Designing an antibody Fv against a Streptomyces STAS domain protein

The target is a STAS domain-containing protein from Streptomyces.

Target sequence: MGVQVEHHVEVRPDEDGVRVIVCVGEFDQDTLEPLRTSGARAASDPDVRRIVLDVSQVAFADSSMLNEMLFLLRTGRLVLAGPLPPQLSRLLDLTQARDLFPIADSVEAASSL

Starting Fv, numbered sequentially along each chain: VH: QVQLVQSGAEVKKPGSSVKVSCKASGGRISHGPVSWVRQAPGQGLEWMGWIGSGFGRTNYAQKFQGRVIITADESSNTAYMELNSLKSEDTAVYYCAKELVSAEFDGDTPTIHEGEIWGQGTMVTVSS VL: DIVLTQTPLSLPVSLGDQASISCRSSQSLGLFPPLYELHWYLQKPGQSPKLLIYKVSNRASGVPDRFSGSGSGTDFTLKISRVEAEDLGVYFCSQVHVVSTTTFGAGTKLELK

Here is the predicted structure of the unmutated complex.
């Protein structure tokens, strides 16, 4: 019996070609697979014109999470929905990646950009 | 099955401009970056710039700053490269290239395939 | 800008030979942050370049497994375990920054002795 690591990924129904992927909890190599799957489906779907990644409830992110975010960025369709949690904000600053991402203050704002 | 089809060859005089088109089919021009690369006769590949993310973000090689404009038109599914103030040294084949992503799934497990497709090239000859 | 130096510039071979092509970058293409990618292309006469290897070691779709890529830091290698006639042409390495610039090596011509 061990301590469970709380995380999940929620994919909302598409609205007007916008796919919202909500990330909650800790994301590292061990917990990344649901996000990788959802991201791959969104990236491969020609009807998805916008990918909104809601990172506002991410408690921890490491280099594997950053790599997934960069993969989604290359699709040309990614907008992050913040506010950025402090640990994720520090990761992006440390890696000089913060200014690479389009960021909005909410899922609603990200969806309408 | 994504294809990129470029506009036809052009002969230009020094000092003029050229605008090469790159039309996508089987995919969206706005889904992933589009690069422009040229190749002078008998020479290697020279990256000119790209239009990369939504919102029209561009980056150009320093050599072409101020002379190149790369755009994309979502409604026609077409990217463009315009090169101004042409010189004889600009005689080259101009290519567009686009990043592609696909995925194969074994149940819920994806295998991600990243790729690129290139247009057929557009010969631009600059001569007096 | 990052300069990529390919060696050799010309590589004469017999069919069935193993071939090895080097690409050296002017600065390290470090692992973190993962903002730099190293790719290999083949251009046959009269054709557009075709992606062979992306992100150092991943074969593009449809590329035979006789092609392999390796390397890290400043030193990268493309190997062909058994050259076939369809492999003849010019090989380019390329470095791609995720959101900034791309550069190419000068090319290596693989040709029959």
């Amino acid at each position: 019996m061990g301590v469970q690591v709380e995380h999940h990924v929620e994919v909302r129904p598409d609205e007007d070609g916008v796919r919202v992927i909500v990330c909650v909890g800790e994301f590292d190599q061990d917990t990344l697979e649901p996000l990788r799957t959802s991201g791959a489906r969104a990236a491969s779907d020609p009807d998805v014109r916008r990918i909104v990644l809601d990172v506002s409830q991410v408690a921890f992110a490491d280099s594997s999470m950053l790599n997934e975010m960069l993969f989604l960025l290359r699709t040309g369709r990614l907008v992050l929905a913040g506010p950025l949690p402090p640990q994720l904000s520090r990761l992006l600053d440390l890696t000089q990646a913060r200014d690479l991402f389009p960021i909005a203050d909410s899922v609603e704002a990200a969806s309408s950009l | 099955q994504v294809q990129l089809v470029q506009s036809g060859a052009e002969v230009k005089k020094p000092g003029s401009s050229v605008k090469v088109s790159c039309k996508a089919s089987g995919g969206r021009i706005s889904h992933g970056p589009v690069s422009w690369v040229r190749q002078a006769p008998g020479q290697g590949l020279e990256w000119m710039g790209w239009i990369g993310s939504g919102f029209g973000r561009t980056n150009y090689a320093q050599k072409f700053q101020g002379r190149v404009i790369i755009t994309a038109d979502e409604s026609s599914n077409t990217a463009y490269m315009e090169l101004n103030s042409l010189k004889s040294e600009d005689t080259a084949v101009y290519y567009c290239a686009k990043e592609l992503v696909s995925a194969e799934f074994d149940g819920d497990t994806p295998t991600i395939h990243e790729g690129e497709i290139w247009g057929q090239g557009t010969m631009v000859t600059v001569s007096s | 800008d990052i300069v990529l130096t390919q060696t050799p510039l010309s590589l004469p071979v017999s069919l069935g030979d193993q071939a090895s092509i080097s690409c050296r970058s002017s600065q390290s293409l470090g692992l973190f942050p993962p903002l730099y990618e190293l790719h290999w292309y083949l251009q046959k006469p009269g054709q557009s370049p075709k992606l062979l290897i992306y992100k150092v070691s991943n074969r593009a779709s449809g590329v035979p497994d006789r092609f392999s890529g390796s390397g890290s830091g400043t030193d990268f290698t493309l190997k062909i375990s058994r050259v076939e006639a369809e492999d003849l042409g010019v090989y380019f390495c390329s470095q791609v920054h995720v959101v900034s610039t791309t550069t190419f090596g000068a090319g290596t011509k693989l040709e029959l002795k």

All structures here are computed, so every effect on binding is a prediction rather than a measurement.

The first step makes three swaps: heavy glycine 107 to tryptophan, light proline 33 to serine and light valine 98 to tyrosine. The glycine grazes target Arg41, the proline rests on target Thr95, and the valine contacts target Arg74 and makes a backbone hydrogen bond to it. Predicted binding is far weaker, and the start remains the running best. Light Tyr98 lies against target Leu73, Arg74 and Leu100 without that bond, while the other new residues find no stable partner. The lost contacts may be responsible, but no swap can be singled out.

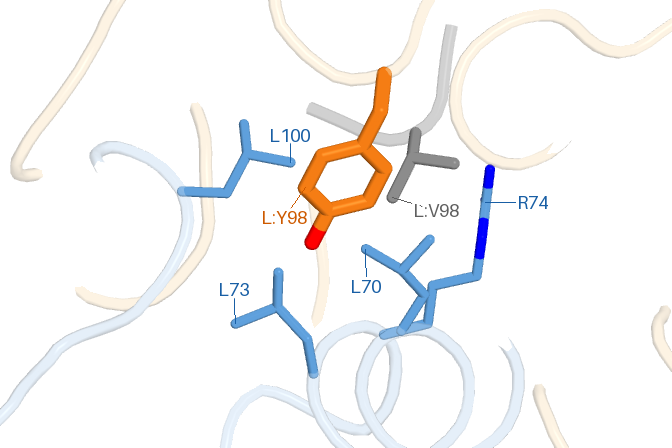
Light valine 98 (gray) to tyrosine (orange), with target Leu73, Arg74 and Leu100 in blue. In every panel, a dashed line is a polar contact in that particular model; only those that persist from model to model count as bonds in the text.

Step two swaps heavy glycine 32 to serine, where the two backbones share a hydrogen bond at target Thr75. The variant scores below the running best. Serine only brushes Thr75 and the bond is gone, suggesting that this close approach leaves little room for a side chain.

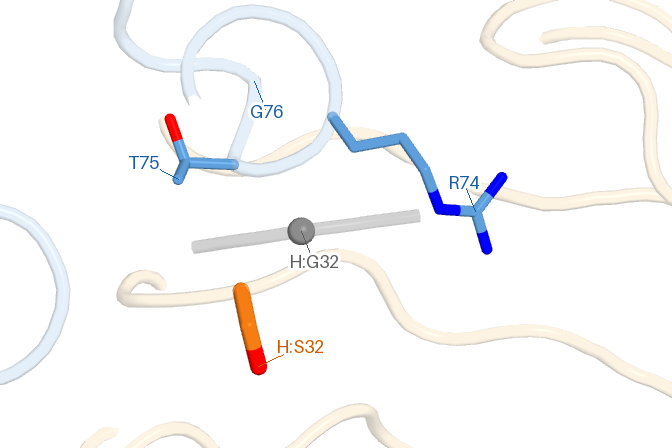
Heavy glycine 32 to serine, beside target Arg74, Thr75 and Gly76.

Step three pairs heavy valine 101 to threonine with heavy serine 102 to tyrosine. The valine sits against target Phe71, and the serine grazes target Ser44. Predicted affinity is lower. Both contacts survive, so they do not explain the drop, though hydrogen bonds to target Val48 and Thr37 disappear elsewhere.

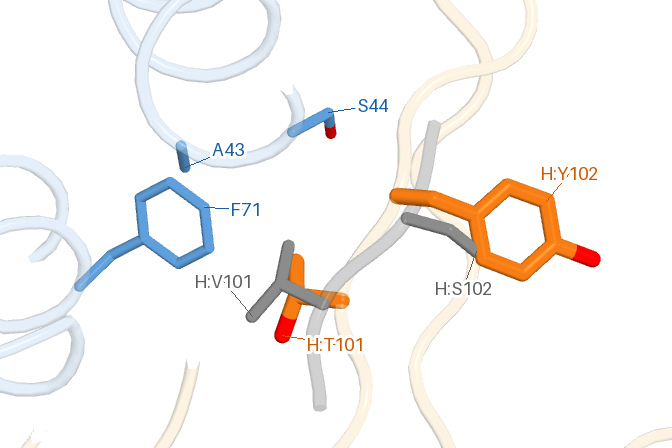
Heavy valine 101 to threonine and serine 102 to tyrosine, near target Ser44 and Phe71.

Step four changes only heavy serine 102 to aspartate, at that same faint contact with target Ser44. Predicted binding is about the same, and the swap is not kept. Aspartate has no lasting partner, so the serine's contact probably contributes little.

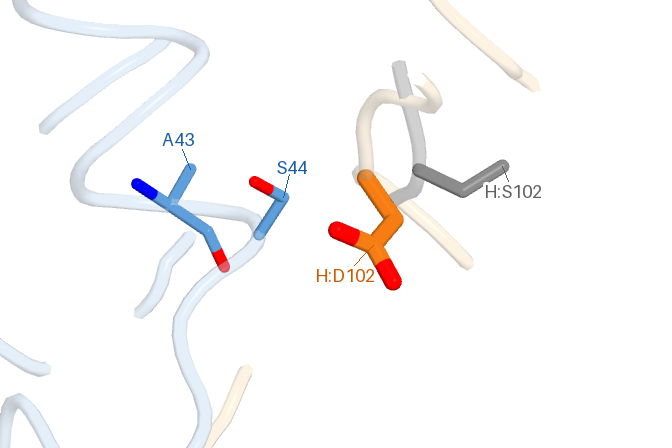
Heavy serine 102 to aspartate, near target Ala43 and Ser44.

In step five, heavy proline 110 to glycine replaces a ring that lies on Thr37 and Ala40 of a target helix. This scores below the running best. Glycine just reaches target Glu33 and Thr37. It offers less packing surface and probably makes the CDR-H3 loop more flexible.

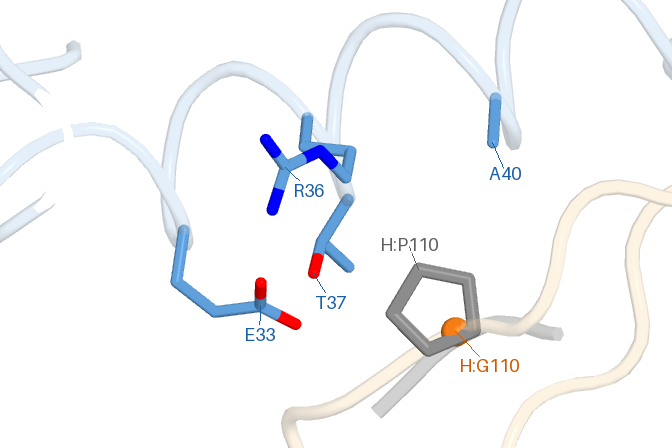
Heavy proline 110 to glycine, beside target Glu33, Thr37 and Ala40.

Step six combines heavy glycine 52 to asparagine with light proline 34 to leucine. The glycine skims target Gly76, while the proline contacts target Asn67 and Leu70. Predicted binding is stronger, and this becomes the running best. Asparagine still only skims Gly76, but leucine spreads over target Ser63, Leu66 and Asn67, and light Glu37 gains a salt bridge to target Arg74. The new helix packing and charge pair may both help, though the two swaps cannot be separated.

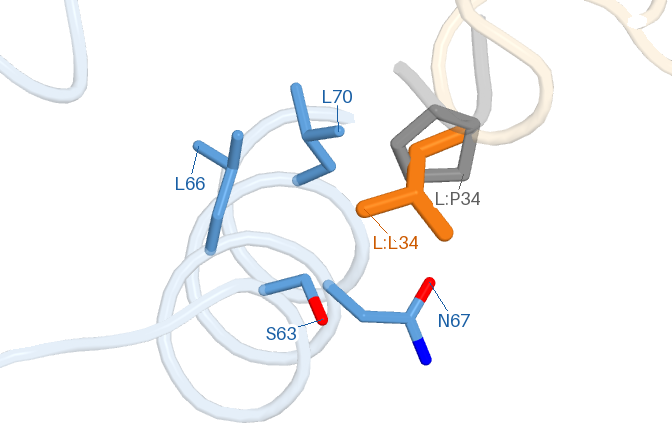
Light proline 34 to leucine, with target Ser63, Leu66, Asn67 and Leu70.

Step seven swaps heavy isoleucine 112 to tyrosine, at a contact with target Ala40 and Phe71. Predicted affinity is essentially unchanged, so isoleucine stays. Tyrosine keeps both partners and adds target Arg36. The site appears to have room for a ring without rewarding it.

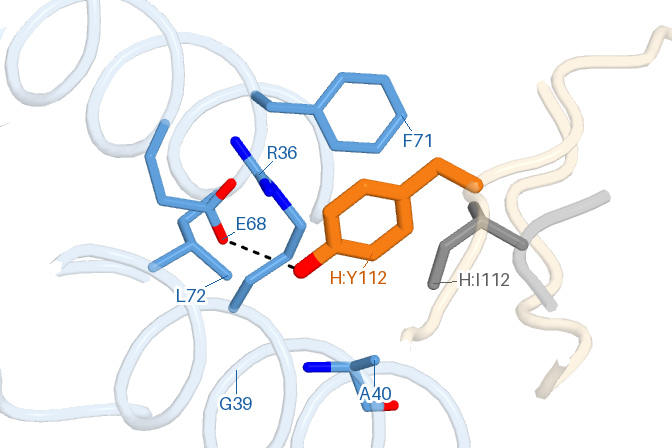
Heavy isoleucine 112 to tyrosine, among target Arg36, Ala40 and Phe71.

Step eight takes heavy arginine 28 to phenylalanine and heavy alanine 103 to isoleucine. The arginine hardly meets target Pro46, and the alanine's backbone hydrogen bonds to target Ser44. The pair scores below the running best. Phenylalanine stays peripheral, while isoleucine presses on target Ala40 and Ser44 without the bond. Heavy Ile112 loses its own contact with Ala40, which hints at crowding.

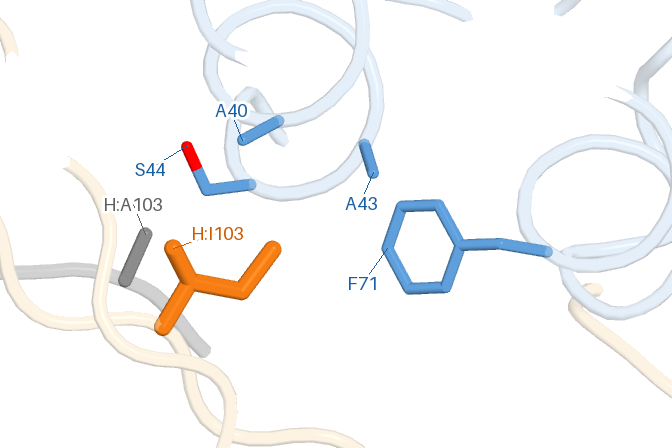
Heavy alanine 103 to isoleucine, beside target Ala40 and Ser44.

Step nine shortens two side chains: heavy isoleucine 112 to valine and light leucine 34 to alanine. The isoleucine touches target Ala40 and Phe71, and the leucine touches target Ser63, Leu66 and Asn67. Predicted binding holds about level, and neither swap is kept. Valine merely grazes Ala40, and alanine makes a backbone hydrogen bond to Asn67. Light Phe32 and Pro33 take over target Ser63 and Leu66, perhaps compensating for the lost bulk.

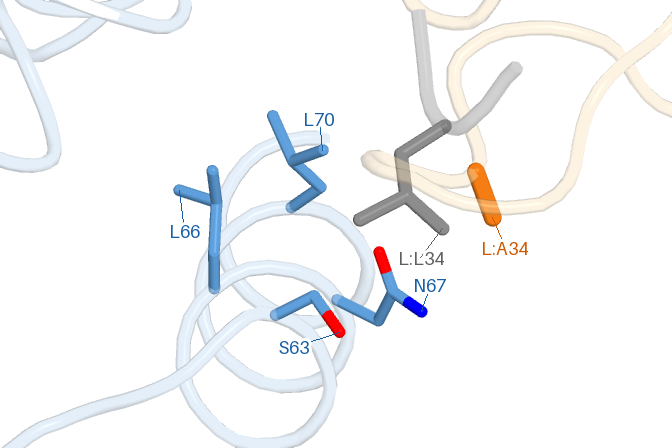
Light leucine 34 to alanine, with target Ser63, Leu66 and Asn67.

In step ten, heavy phenylalanine 105 to glutamine replaces a ring resting on target Ala40 and Arg41. The variant scores about even with the running best, which stands. Glutamine hydrogen bonds to Arg41, so a polar contact can apparently substitute for packing here.

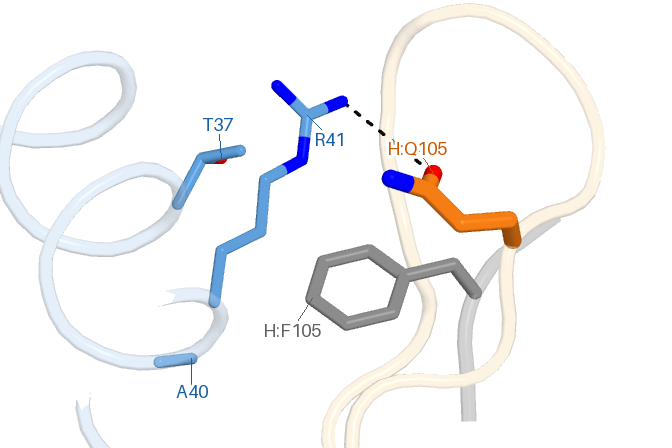
Heavy phenylalanine 105 to glutamine, near target Ala40 and Arg41.

Step eleven makes three heavy swaps: alanine 103 to valine, proline 110 to lysine and glutamate 114 to arginine. The alanine's backbone bonds to target Ser44, the proline covers target Thr37 and Ala40, and the glutamate brushes target Phe71. Predicted affinity comes out lower. Valine touches Ala40 but lacks the bond, lysine retains only Thr37, and arginine lands near target Arg74. Charge repulsion and lost contacts are both plausible causes.

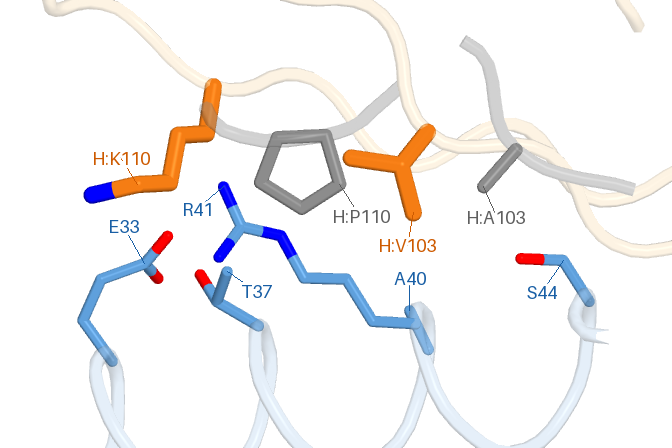
Heavy proline 110 to lysine and alanine 103 to valine, along target Thr37, Ala40 and Ser44.

Step twelve swaps light serine 100 to lysine, at a position with no persistent target contact. It scores above the running best and is carried forward. Lysine reaches target Leu100, probably using the hydrocarbon part of its long side chain to cover a surface that serine cannot reach.

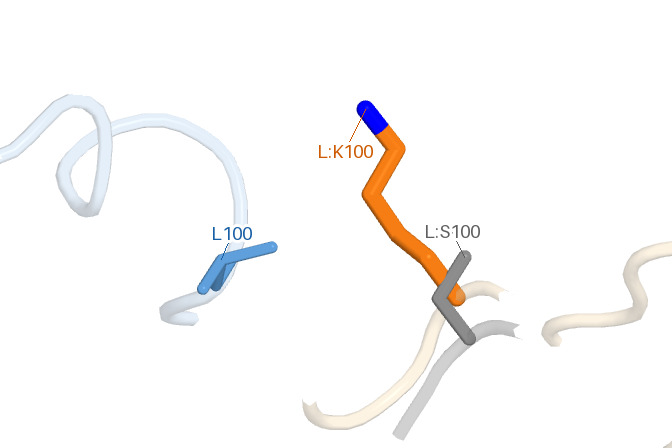
Light serine 100 to lysine, beside target Leu100.

Step thirteen brings together heavy valine 101 to proline, heavy proline 110 to valine and light valine 99 to methionine. On the target, the first position touches Phe71, the second Thr37 and Ala40, and the third Leu73 and Leu100. Predicted affinity is higher, and all three swaps join the running best. Heavy Val110 covers target Arg36, Thr37 and Ala40 and makes backbone hydrogen bonds to target Glu33 and Arg36. Heavy Pro101 only skims Phe71, and light Met99 keeps just Leu73. Unlike proline, valine has a backbone NH to donate, which may help, but this step does not isolate its effect.

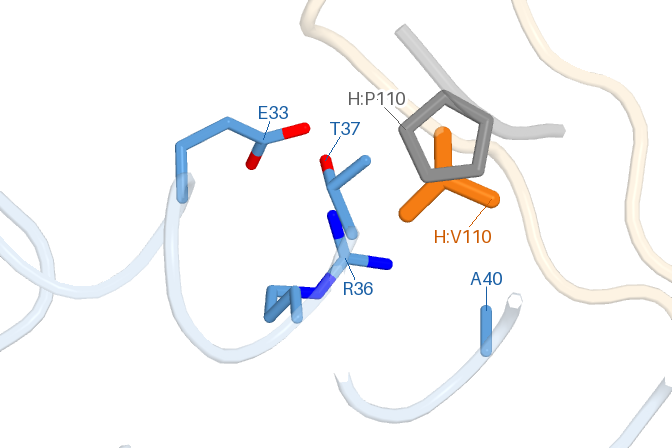
Heavy proline 110 to valine, with target Glu33, Arg36, Thr37 and Ala40.

Step fourteen pairs heavy threonine 109 to serine with light phenylalanine 32 to threonine. The original threonine contacts target Glu33, and the phenylalanine lies on target Thr95 and Gln96. Predicted binding scarcely moves, and the running best stands. Serine keeps Glu33, while light Thr32 only grazes Thr95, suggesting that the ring is dispensable.

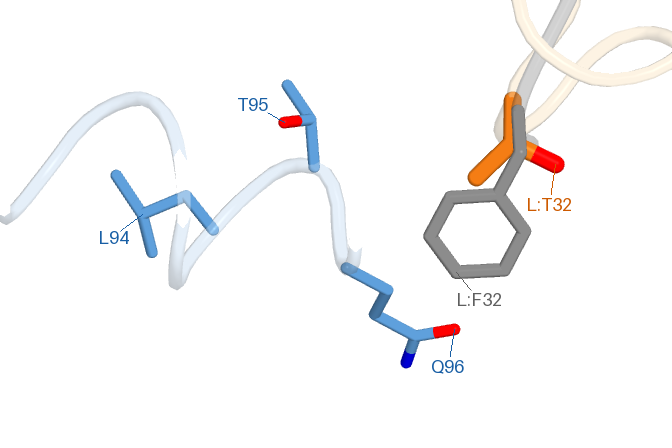
Light phenylalanine 32 to threonine, near target Thr95 and Gln96.

Step fifteen swaps heavy valine 110 to glutamine, where valine packs and hydrogen bonds along the target helix from Glu33 to Ala40. The result is weaker predicted binding. Glutamine keeps only the contact with target Thr37, and neighboring heavy Phe105, Asp108 and Thr109 also lose contacts. A long polar side chain seems to unsettle the loop where a compact nonpolar one fits.

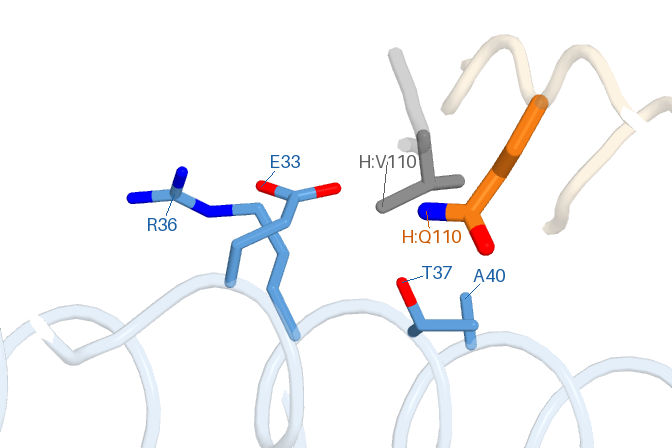
Heavy valine 110 to glutamine, with target Glu33, Arg36, Thr37 and Ala40.

The overall best is the design from step thirteen, with a confidently modeled interface and far stronger predicted binding than the start. It carries heavy Asn52, Pro101 and Val110, and light Leu34, Met99 and Lys100.

Final sequence: VH: QVQLVQSGAEVKKPGSSVKVSCKASGGRISHGPVSWVRQAPGQGLEWMGWINSGFGRTNYAQKFQGRVIITADESSNTAYMELNSLKSEDTAVYYCAKELPSAEFDGDTVTIHEGEIWGQGTMVTVSS VL: DIVLTQTPLSLPVSLGDQASISCRSSQSLGLFPLLYELHWYLQKPGQSPKLLIYKVSNRASGVPDRFSGSGSGTDFTLKISRVEAEDLGVYFCSQVHVMKTTTFGAGTKLELK

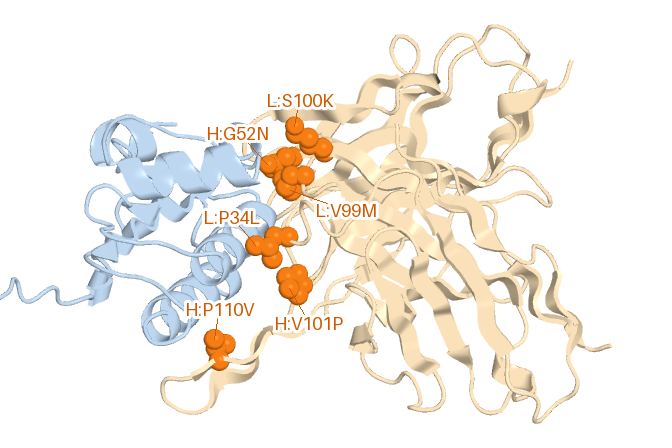
The final complex, with the target pale blue, the binder pale orange and side chains that differ from the start as orange spheres.

Against this target, the predictions favor a compact nonpolar residue at heavy 110, seated on the target helix around Thr37 and Ala40, and glycine at heavy 32 for the backbone bond to target Thr75. They also favor reach at light 100, where lysine covers target Leu100 and, in the final model, forms a salt bridge with target Asp99. That model meets target Arg74 with two acids, heavy Glu99 and light Glu37. It also lays heavy Phe55 across the target strands at Arg50 and Val79, and light Leu35 on target Leu70, although none of these four binder positions is varied.

Heavy 105 and 112 and light 32 and 34 appear more tolerant, accepting side chains of different sizes. The predictions disfavor serine at heavy 32 and glycine or glutamine at heavy 110. With less certainty, because those swaps come in groups, they also disfavor branched side chains at heavy 103, tyrosine at light 98, and a positive charge at heavy 114 beside target Arg74.